# Designing a minibinder for prefoldin subunit 1

The target is prefoldin subunit 1 from Delphacidae.

Target sequence: MTAKPVDLELKKAFTELQQKWLETSQKLKLSDMQIETYKRSRQHADLTTRELKGLSPDTNTYESIGRMFVLTEIPVVCKNLSEKISTCEEKIKTLQSNKELLERSLKDSENNLRELVQQKKEASQDT

Starting binder, the first parent: GDEDEDDDVRKRLQRLFNELIEVLFELMEDGGGSDARDLRRRLERISKEVEEEVKESEDSDNEEIRFVIRMLRVLKEIMQDLLELAERRS

Folding the sequences together gives this model.
Amino acid sequence: MTAKPVDLELKKAFTELQQKWLETSQKLKLSDMQIETYKRSRQHADLTTRELKGLSPDTNTYESIGRMFVLTEIPVVCKNLSEKISTCEEKIKTLQSNKELLERSLKDSENNLRELVQQKKEASQDT
Amino acid sequence: GDEDEDDDVRKRLQRLFNELIEVLFELMEDGGGSDARDLRRRLERISKEVEEEVKESEDSDNEEIRFVIRMLRVLKEIMQDLLELAERRS
Repeated sequence: MTAKPVDLELKKAFTELQQKWLETSQKLKLSDMQIETYKRSRQHADLTTRELKGLSPDTNTYESIGRMFVLTEIPVVCKNLSEKISTCEEKIKTLQSNKELLERSLKDSENNLRELVQQKKEASQDT
Repeated sequence: GDEDEDDDVRKRLQRLFNELIEVLFELMEDGGGSDARDLRRRLERISKEVEEEVKESEDSDNEEIRFVIRMLRVLKEIMQDLLELAERRS
């Protein structure tokens, strides 16, 4: 049986799975890096908010807007930080959901290959 | 440190994955040219090394290591099925 023909269906399915493994690994790694970045931004905004709440409302503060520092009232800065925290939380949740979709899609692709192999085995006589 | 050890584990697992891929492609591409006994011996050696490395790393909290282990398990399962199929045909 050294002269068996190449099973093109199996080769194609495996090549597609190989590509899916590579793509999914890269997307998951990127998502993890993005999640960590948003987590650090959220933590920074939370710490800044706690520090500002310890200050007198009359204390002058500056907010960076592009290359400018703009004098901004503490209640407005705290509101902007709260909005930033909420945005970070939303982005993290979306990224986590996208990771779950990627993992399910990969699982489906792996199962499709398993089913194809099982089909080929059943087409051959048992044992 | 721990990160250096994880990186070493990941590289060893990746090397085993690449070895399995080579055997798999030889099995699929060479329907009549490869020495089946040589392919079986290579698969058995690589499978033993994979099981040892997976057993040592299966509880790792490193996501890259867990992903490579996932790929190795699927690949090893498929290789075993294809080798069984080829042996019935011999």

All structures here are computer models, and all binding effects are predicted from them, not measured.

## Mutant 1

In binder helix 3, E64 forms a salt bridge with target K29, while D81 pairs with target K121 and rests against V117. What do E64→W and D81→M do?

Predicted binding is greatly reduced, and the parent stays. The model cannot place this mutant reliably. Neither replacement can pair with a lysine, which may contribute.

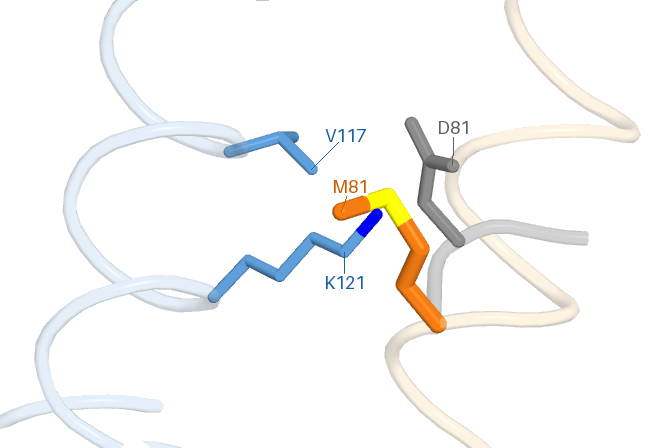
Binder D81→M near target V117 and K121, with the old side chain gray, the new one orange and target residues blue. Here and below, any dashes link polar atoms that lie close in one sampled model; the text follows the consensus of the predictions, so the two can differ.

## Mutant 2

Binder E64 pairs with target K29, and R88, late in helix 3, touches target Q125. How does E64→W fare alongside R88→N?

It ranks far lower than the parent. W64 lies against target S25, N88 finds no lasting partner, and binder R70 loses target L106. Both mutants carrying W64 fare badly, suggesting that the acid suits this site, though neither isolates it.

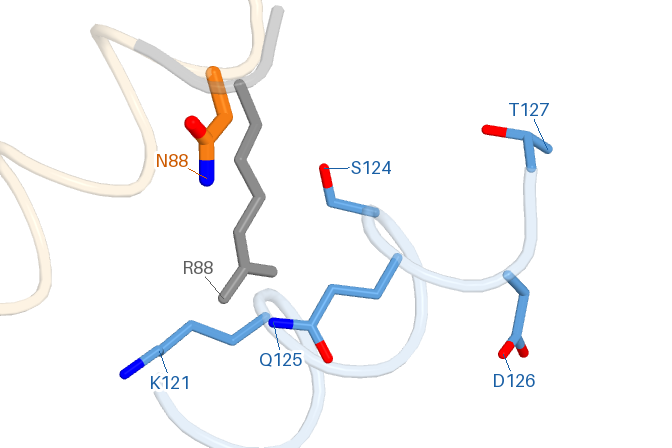
Binder R88→N beside target K121 and S124 through T127.

## Mutant 3

Binder M71, midway along helix 3, sits against target W21, and D81 contacts target V117 and K121. What follows from M71→W with D81→E?

The mutant is expected to be a much weaker binder, with no dependable docked structure. E81 preserves the charge, so a plausible cause is crowding between the new tryptophan and the target's own.

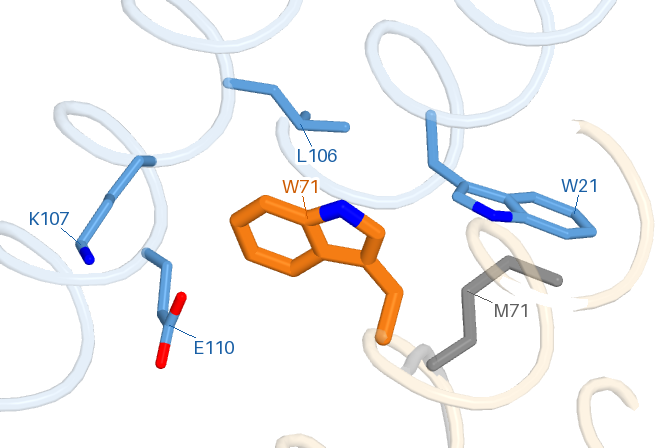
Binder M71→W among target W21, L106, K107 and E110.

## Mutant 4

Binder F67 in helix 3 covers target W21, S25, L28 and L106, whereas R89 only grazes target S124. What is the effect of F67→I and R89→K?

The modelled interaction gets weaker. I67 keeps only target S25 and L28, while K89 settles against S124. Binder F17 gains target Q18, and binder E63 pairs with target K99 but approaches the like-charged E103. The shorter, branched isoleucine probably covers the hydrophobic patch less well.

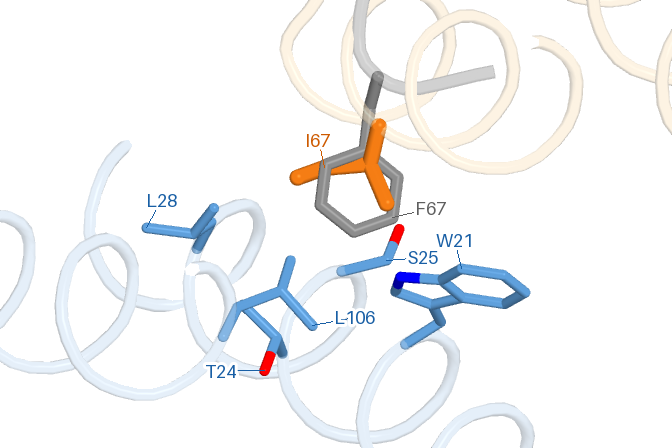
Binder F67→I facing target W21, T24, S25, L28 and L106.

## Mutant 5

In binder helix 1, L24 touches target F14, and M28 touches target L10 and K11. Loop residue G31 has no regular partner. How do L24→Y, M28→V and G31→Q compare with the parent?

Predicted binding is essentially unchanged, so the parent is kept. Y24 retains target F14 and hydrogen-bonds to the backbone of L10. V28 keeps target L10, loses K11 and makes a backbone hydrogen bond with D7. Binder E29 gains target V6, while Q31 stays unengaged. Gains and losses may cancel.

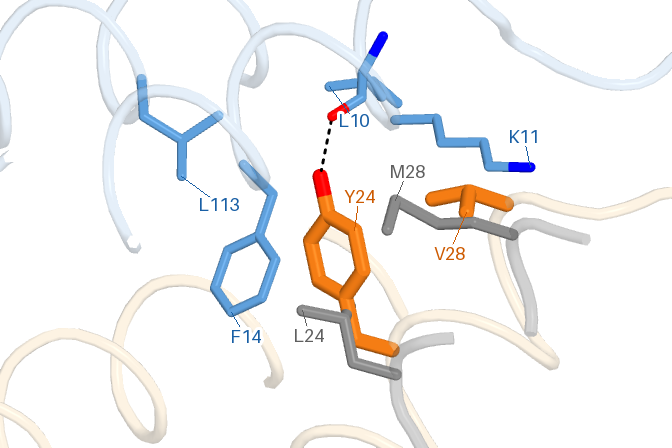
Binder M28→V and L24→Y near target L10, K11, F14 and L113.

## Mutant 6

Binder F67 spans target W21, S25, L28 and L106, and E77 in helix 3 lies along target R114, forming a salt bridge. What happens with F67→L and E77→L?

The pair is computed to be strongly unfavorable. L67 holds only target S25, L77 scarcely reaches R114, and binder R70 loses target L106. Reduced hydrophobic coverage and a missing charge pair probably both matter.

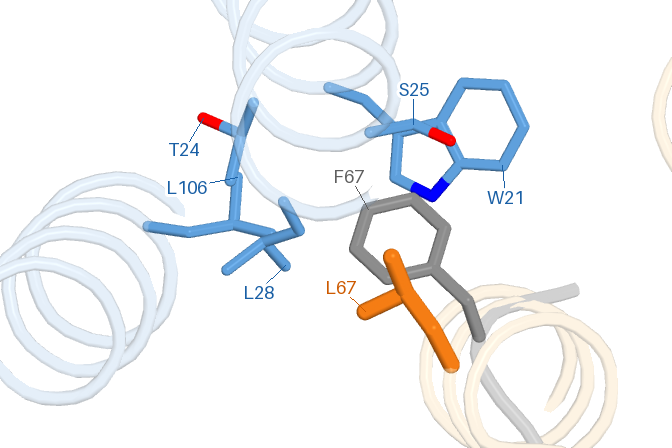
Binder F67→L with target W21, T24, S25, L28 and L106.

## Mutant 7

In binder helix 3, L75 contacts target F14, E77 pairs with target R114, and A86 makes no consistent contact. Where does a mutant with L75→E, E77→Q and A86→P rank?

It ranks far lower, and its placement is uncertain. Each mutation is suspect: glutamate puts charge beside an aromatic ring, glutamine cannot form the salt bridge, and proline tends to break helices.

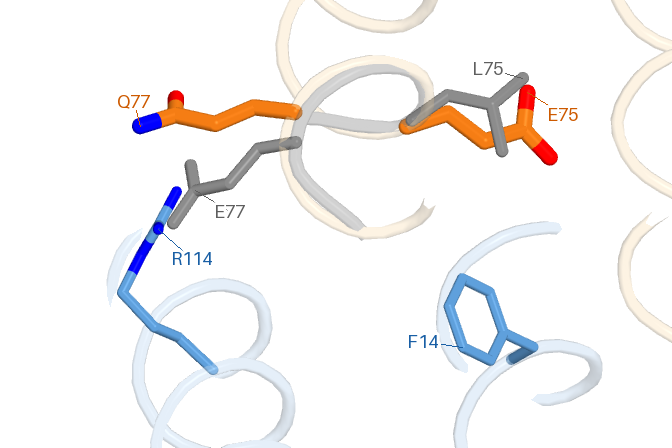
Binder E77→Q and L75→E near target F14 and R114.

## Mutant 8

Binder M71 contacts target W21. Farther along helix 3, L85 brushes target K120 and S124, while terminal S90 has no stable partner. What do M71→Y, L85→F and S90→G bring?

Predicted binding falls sharply, and no trustworthy arrangement emerges. As with mutant 3, a rigid ring at binder position 71 may fit poorly where a flexible methionine sits, although the other mutations could contribute.

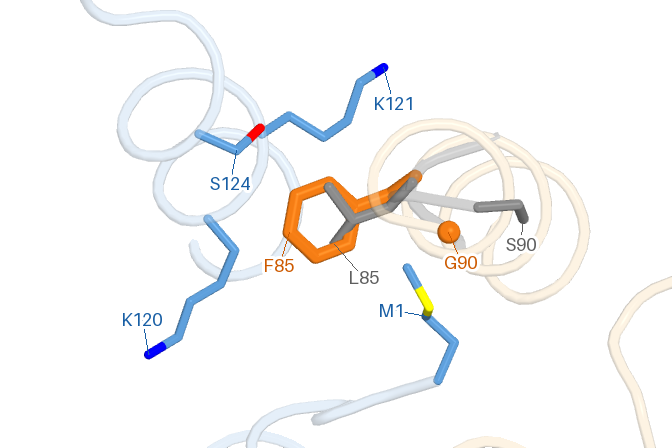
Binder L85→F and S90→G with target M1, K120, K121 and S124.

## Mutant 9

Binder L85 lightly touches target K120 and S124, and R89 skims S124. How does the binder respond to L85→F and R89→K?

It is expected to bind much more weakly. Yet F85 lies against target K121, S124 and Q125, and K89 hydrogen-bonds to the backbone of S124. These added contacts do not explain the decline.

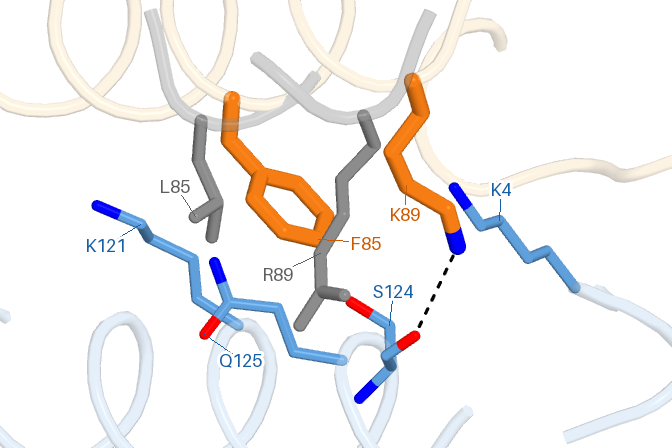
Binder L85→F and R89→K near target K4, K121, S124 and Q125, with the old binder superimposed on the new pose.

## Mutant 10

Binder F67 covers the patch around target W21, R70 touches target L106 and pairs with E110, and R88 meets target Q125. What results from F67→E, R70→E and R88→L?

The modelled interaction gets far weaker, without a reliable binding position. E67 would bring charge to a largely hydrophobic patch, and E70 would probably repel target E110.

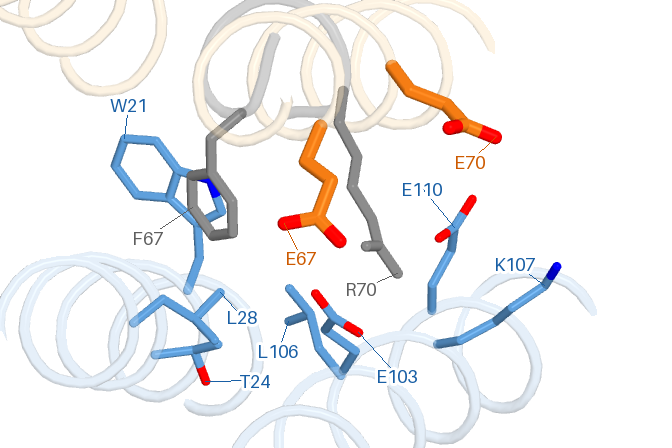
Binder F67→E and R70→E facing target W21, T24, L28, E103, L106, K107 and E110.

## Mutant 11

Binder L75 rests on target F14, and E77 forms a salt bridge with target R114. What do L75→V and E77→V change?

Predicted binding is reduced, leaving the starting design as parent. V75 touches target W21 instead of F14, and V77 makes only marginal contact with R114. The lost charge pair is a likely cost, as may be valine's modest helix propensity.

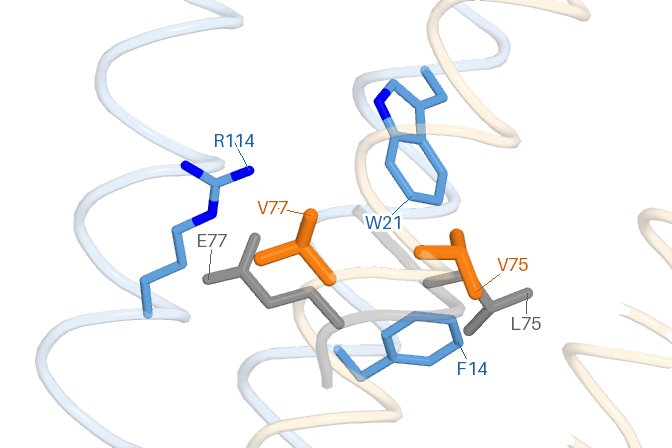
Binder L75→V and E77→V with target F14, W21 and R114.

## Mutant 12

Binder I21 in helix 1 touches target F14, while L85 grazes target K120 and S124. How do I21→Q and L85→Y fare?

The mutant ranks about level with the parent and is not adopted. Q21 exchanges target F14 for a hydrogen bond to Q18, and Y85 lies against target K120, K121 and S124. Since tyrosine is tolerated here, ring size alone seems unlikely to explain the results with F85.

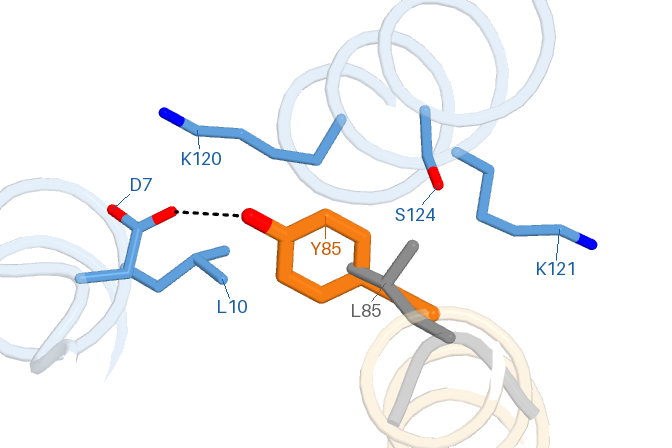
Binder L85→Y among target D7, L10, K120, K121 and S124.

## Mutant 13

In binder helix 1, F17 contacts target W21, and M28 contacts target L10 and K11. What comes of F17→Y and M28→L?

Predicted binding is improved, and this mutant becomes the parent. Y17 keeps target W21 and adds a hydrogen bond to Q18, while binder L28 preserves both of methionine's contacts. The new hydroxyl plausibly helps by adding a polar partner without giving up the ring, but the two mutations are not tested separately.

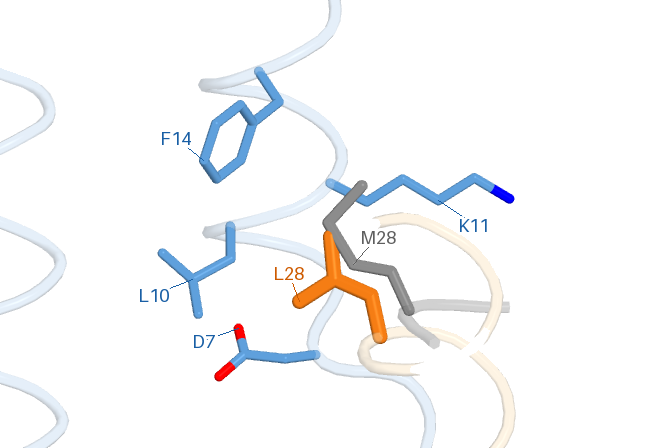
Binder M28→L beside target D7, L10, K11 and F14.

## Mutant 14

In the new parent's helix 3, E63 brushes target D32, and F67 covers target W21, T24, S25, L28 and L106. What is the effect of E63→Q with F67→L?

The combination is computed to be unfavorable and is dropped. Q63 reaches target L28, but L67 again keeps only S25, and binder L85 loses target K120. Removing an acid near target D32 apparently cannot make up for the lost coverage.

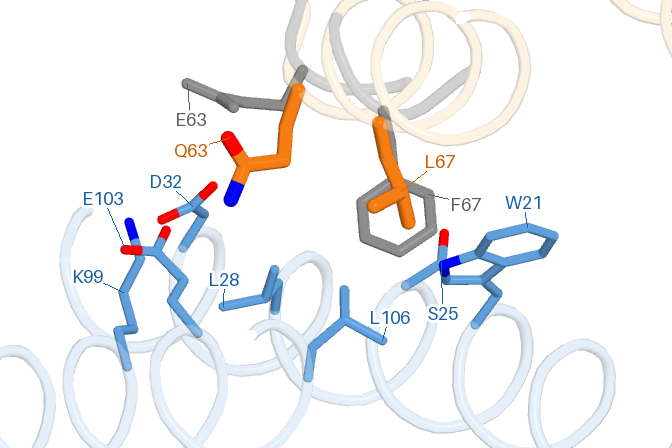
Binder F67→L and E63→Q near target W21, S25, L28, D32, K99, E103 and L106.

## Mutant 15

Along binder helix 3, V74 touches target W21 and E110, D81 touches V117 and pairs with K121, and L85 touches K120. What do V74→F, D81→G and L85→V do together?

The modelled interaction is about as strong as before, and the parent stays. F74 spreads across target L17, W21, E110, L113 and R114. G81 hardly meets target K121, and V85 shifts onto that lysine. Broader packing may offset the lost salt bridge, which seems dispensable in this combination.

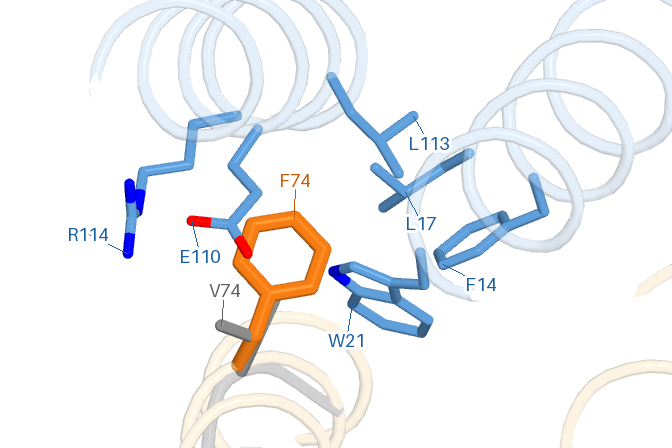
Binder V74→F among target F14, L17, W21, E110, L113 and R114.

## Mutant 16

Binder R70 contacts target L106 and pairs with E110, while V74 touches target W21 and E110. How does R70→A with V74→I rank?

It ranks far below the parent, with no convincing docked model. Position 74 accepts a larger residue in mutant 15, so losing the arginine is the likelier cause, though isoleucine's branched shape could also matter.

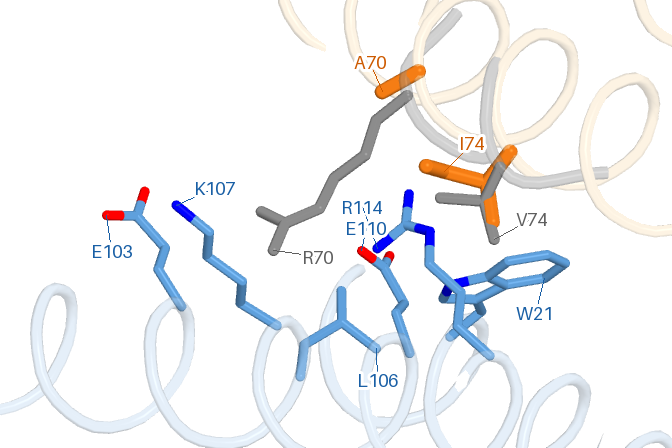
Binder V74→I and R70→A near target W21, E103, L106, K107, E110 and R114.

## Mutant 17

In the parent, binder I21 touches target Q18, E63 grazes target D32, and F67 covers target W21, T24, S25, L28 and L106. What follows from I21→V, E63→L and F67→M?

The mutant is expected to be a stronger binder and replaces the parent. V21 meets target F14, and L63 lies against target L28 and K29. M67 retains target W21, S25 and L28, adding a backbone hydrogen bond to W21.

Elsewhere, binder F25 gains target F14, V68 gains target W21, and R70 now also packs against target E110. Binder Y17 and V74 lose target W21, and E84 loses its salt bridge to target K121. Flexible methionine may preserve the tryptophan contact that isoleucine and leucine miss, while L63 extends the hydrophobic surface, but no single mutation can be credited.

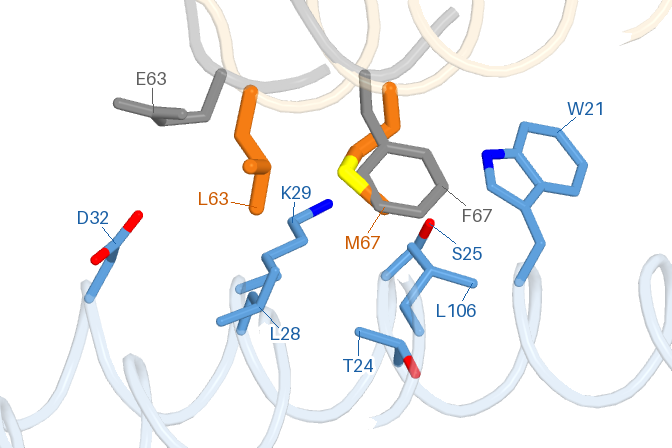
Binder F67→M and E63→L facing target W21, T24, S25, L28, K29, D32 and L106.

## The final design

Mutant 17 is the best overall, carrying F17→Y, I21→V, M28→L, E63→L and F67→M. Its predicted binding is greatly improved over the start, and its interface is modelled with confidence.

Final sequence: GDEDEDDDVRKRLQRLYNELVEVLFELLEDGGGSDARDLRRRLERISKEVEEEVKESEDSDNLEIRMVIRMLRVLKEIMQDLLELAERRS

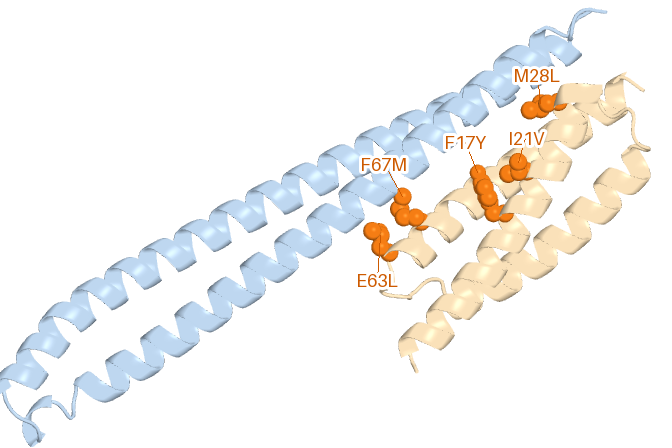
The final complex, with the target pale blue, the binder pale orange and side chains that differ from the start as orange spheres.

## What this target wants

The predictions favor hydrophobic coverage of the target's helices, although every inference rests on mutations made in combination. Binder V21, L24, F25 and L75 gather around target F14, and binder L28 covers target L10 and K11. Binder M67, V68 and M71 meet target W21, binder L63 meets target L28, and binder I78 contacts target L113 and V117. At binder position 67, methionine or phenylalanine reaches the tryptophan.

Around this core, the models favor complementary polar groups: binder R70 for target E110, E77 for target R114, E64 for target K29, and a tyrosine at 17 for target Q18. Binder E29 and D81 also pair with target lysines, though D81 can be lost alongside other changes.

The predictions argue against rings at binder position 71, acids at 67 or 75, leucine or isoleucine at 67, proline within helix 3, and removing the charges at 64, 70 or 77. Extra contacts near the binder's C-terminus bring no computed gain in these mutants.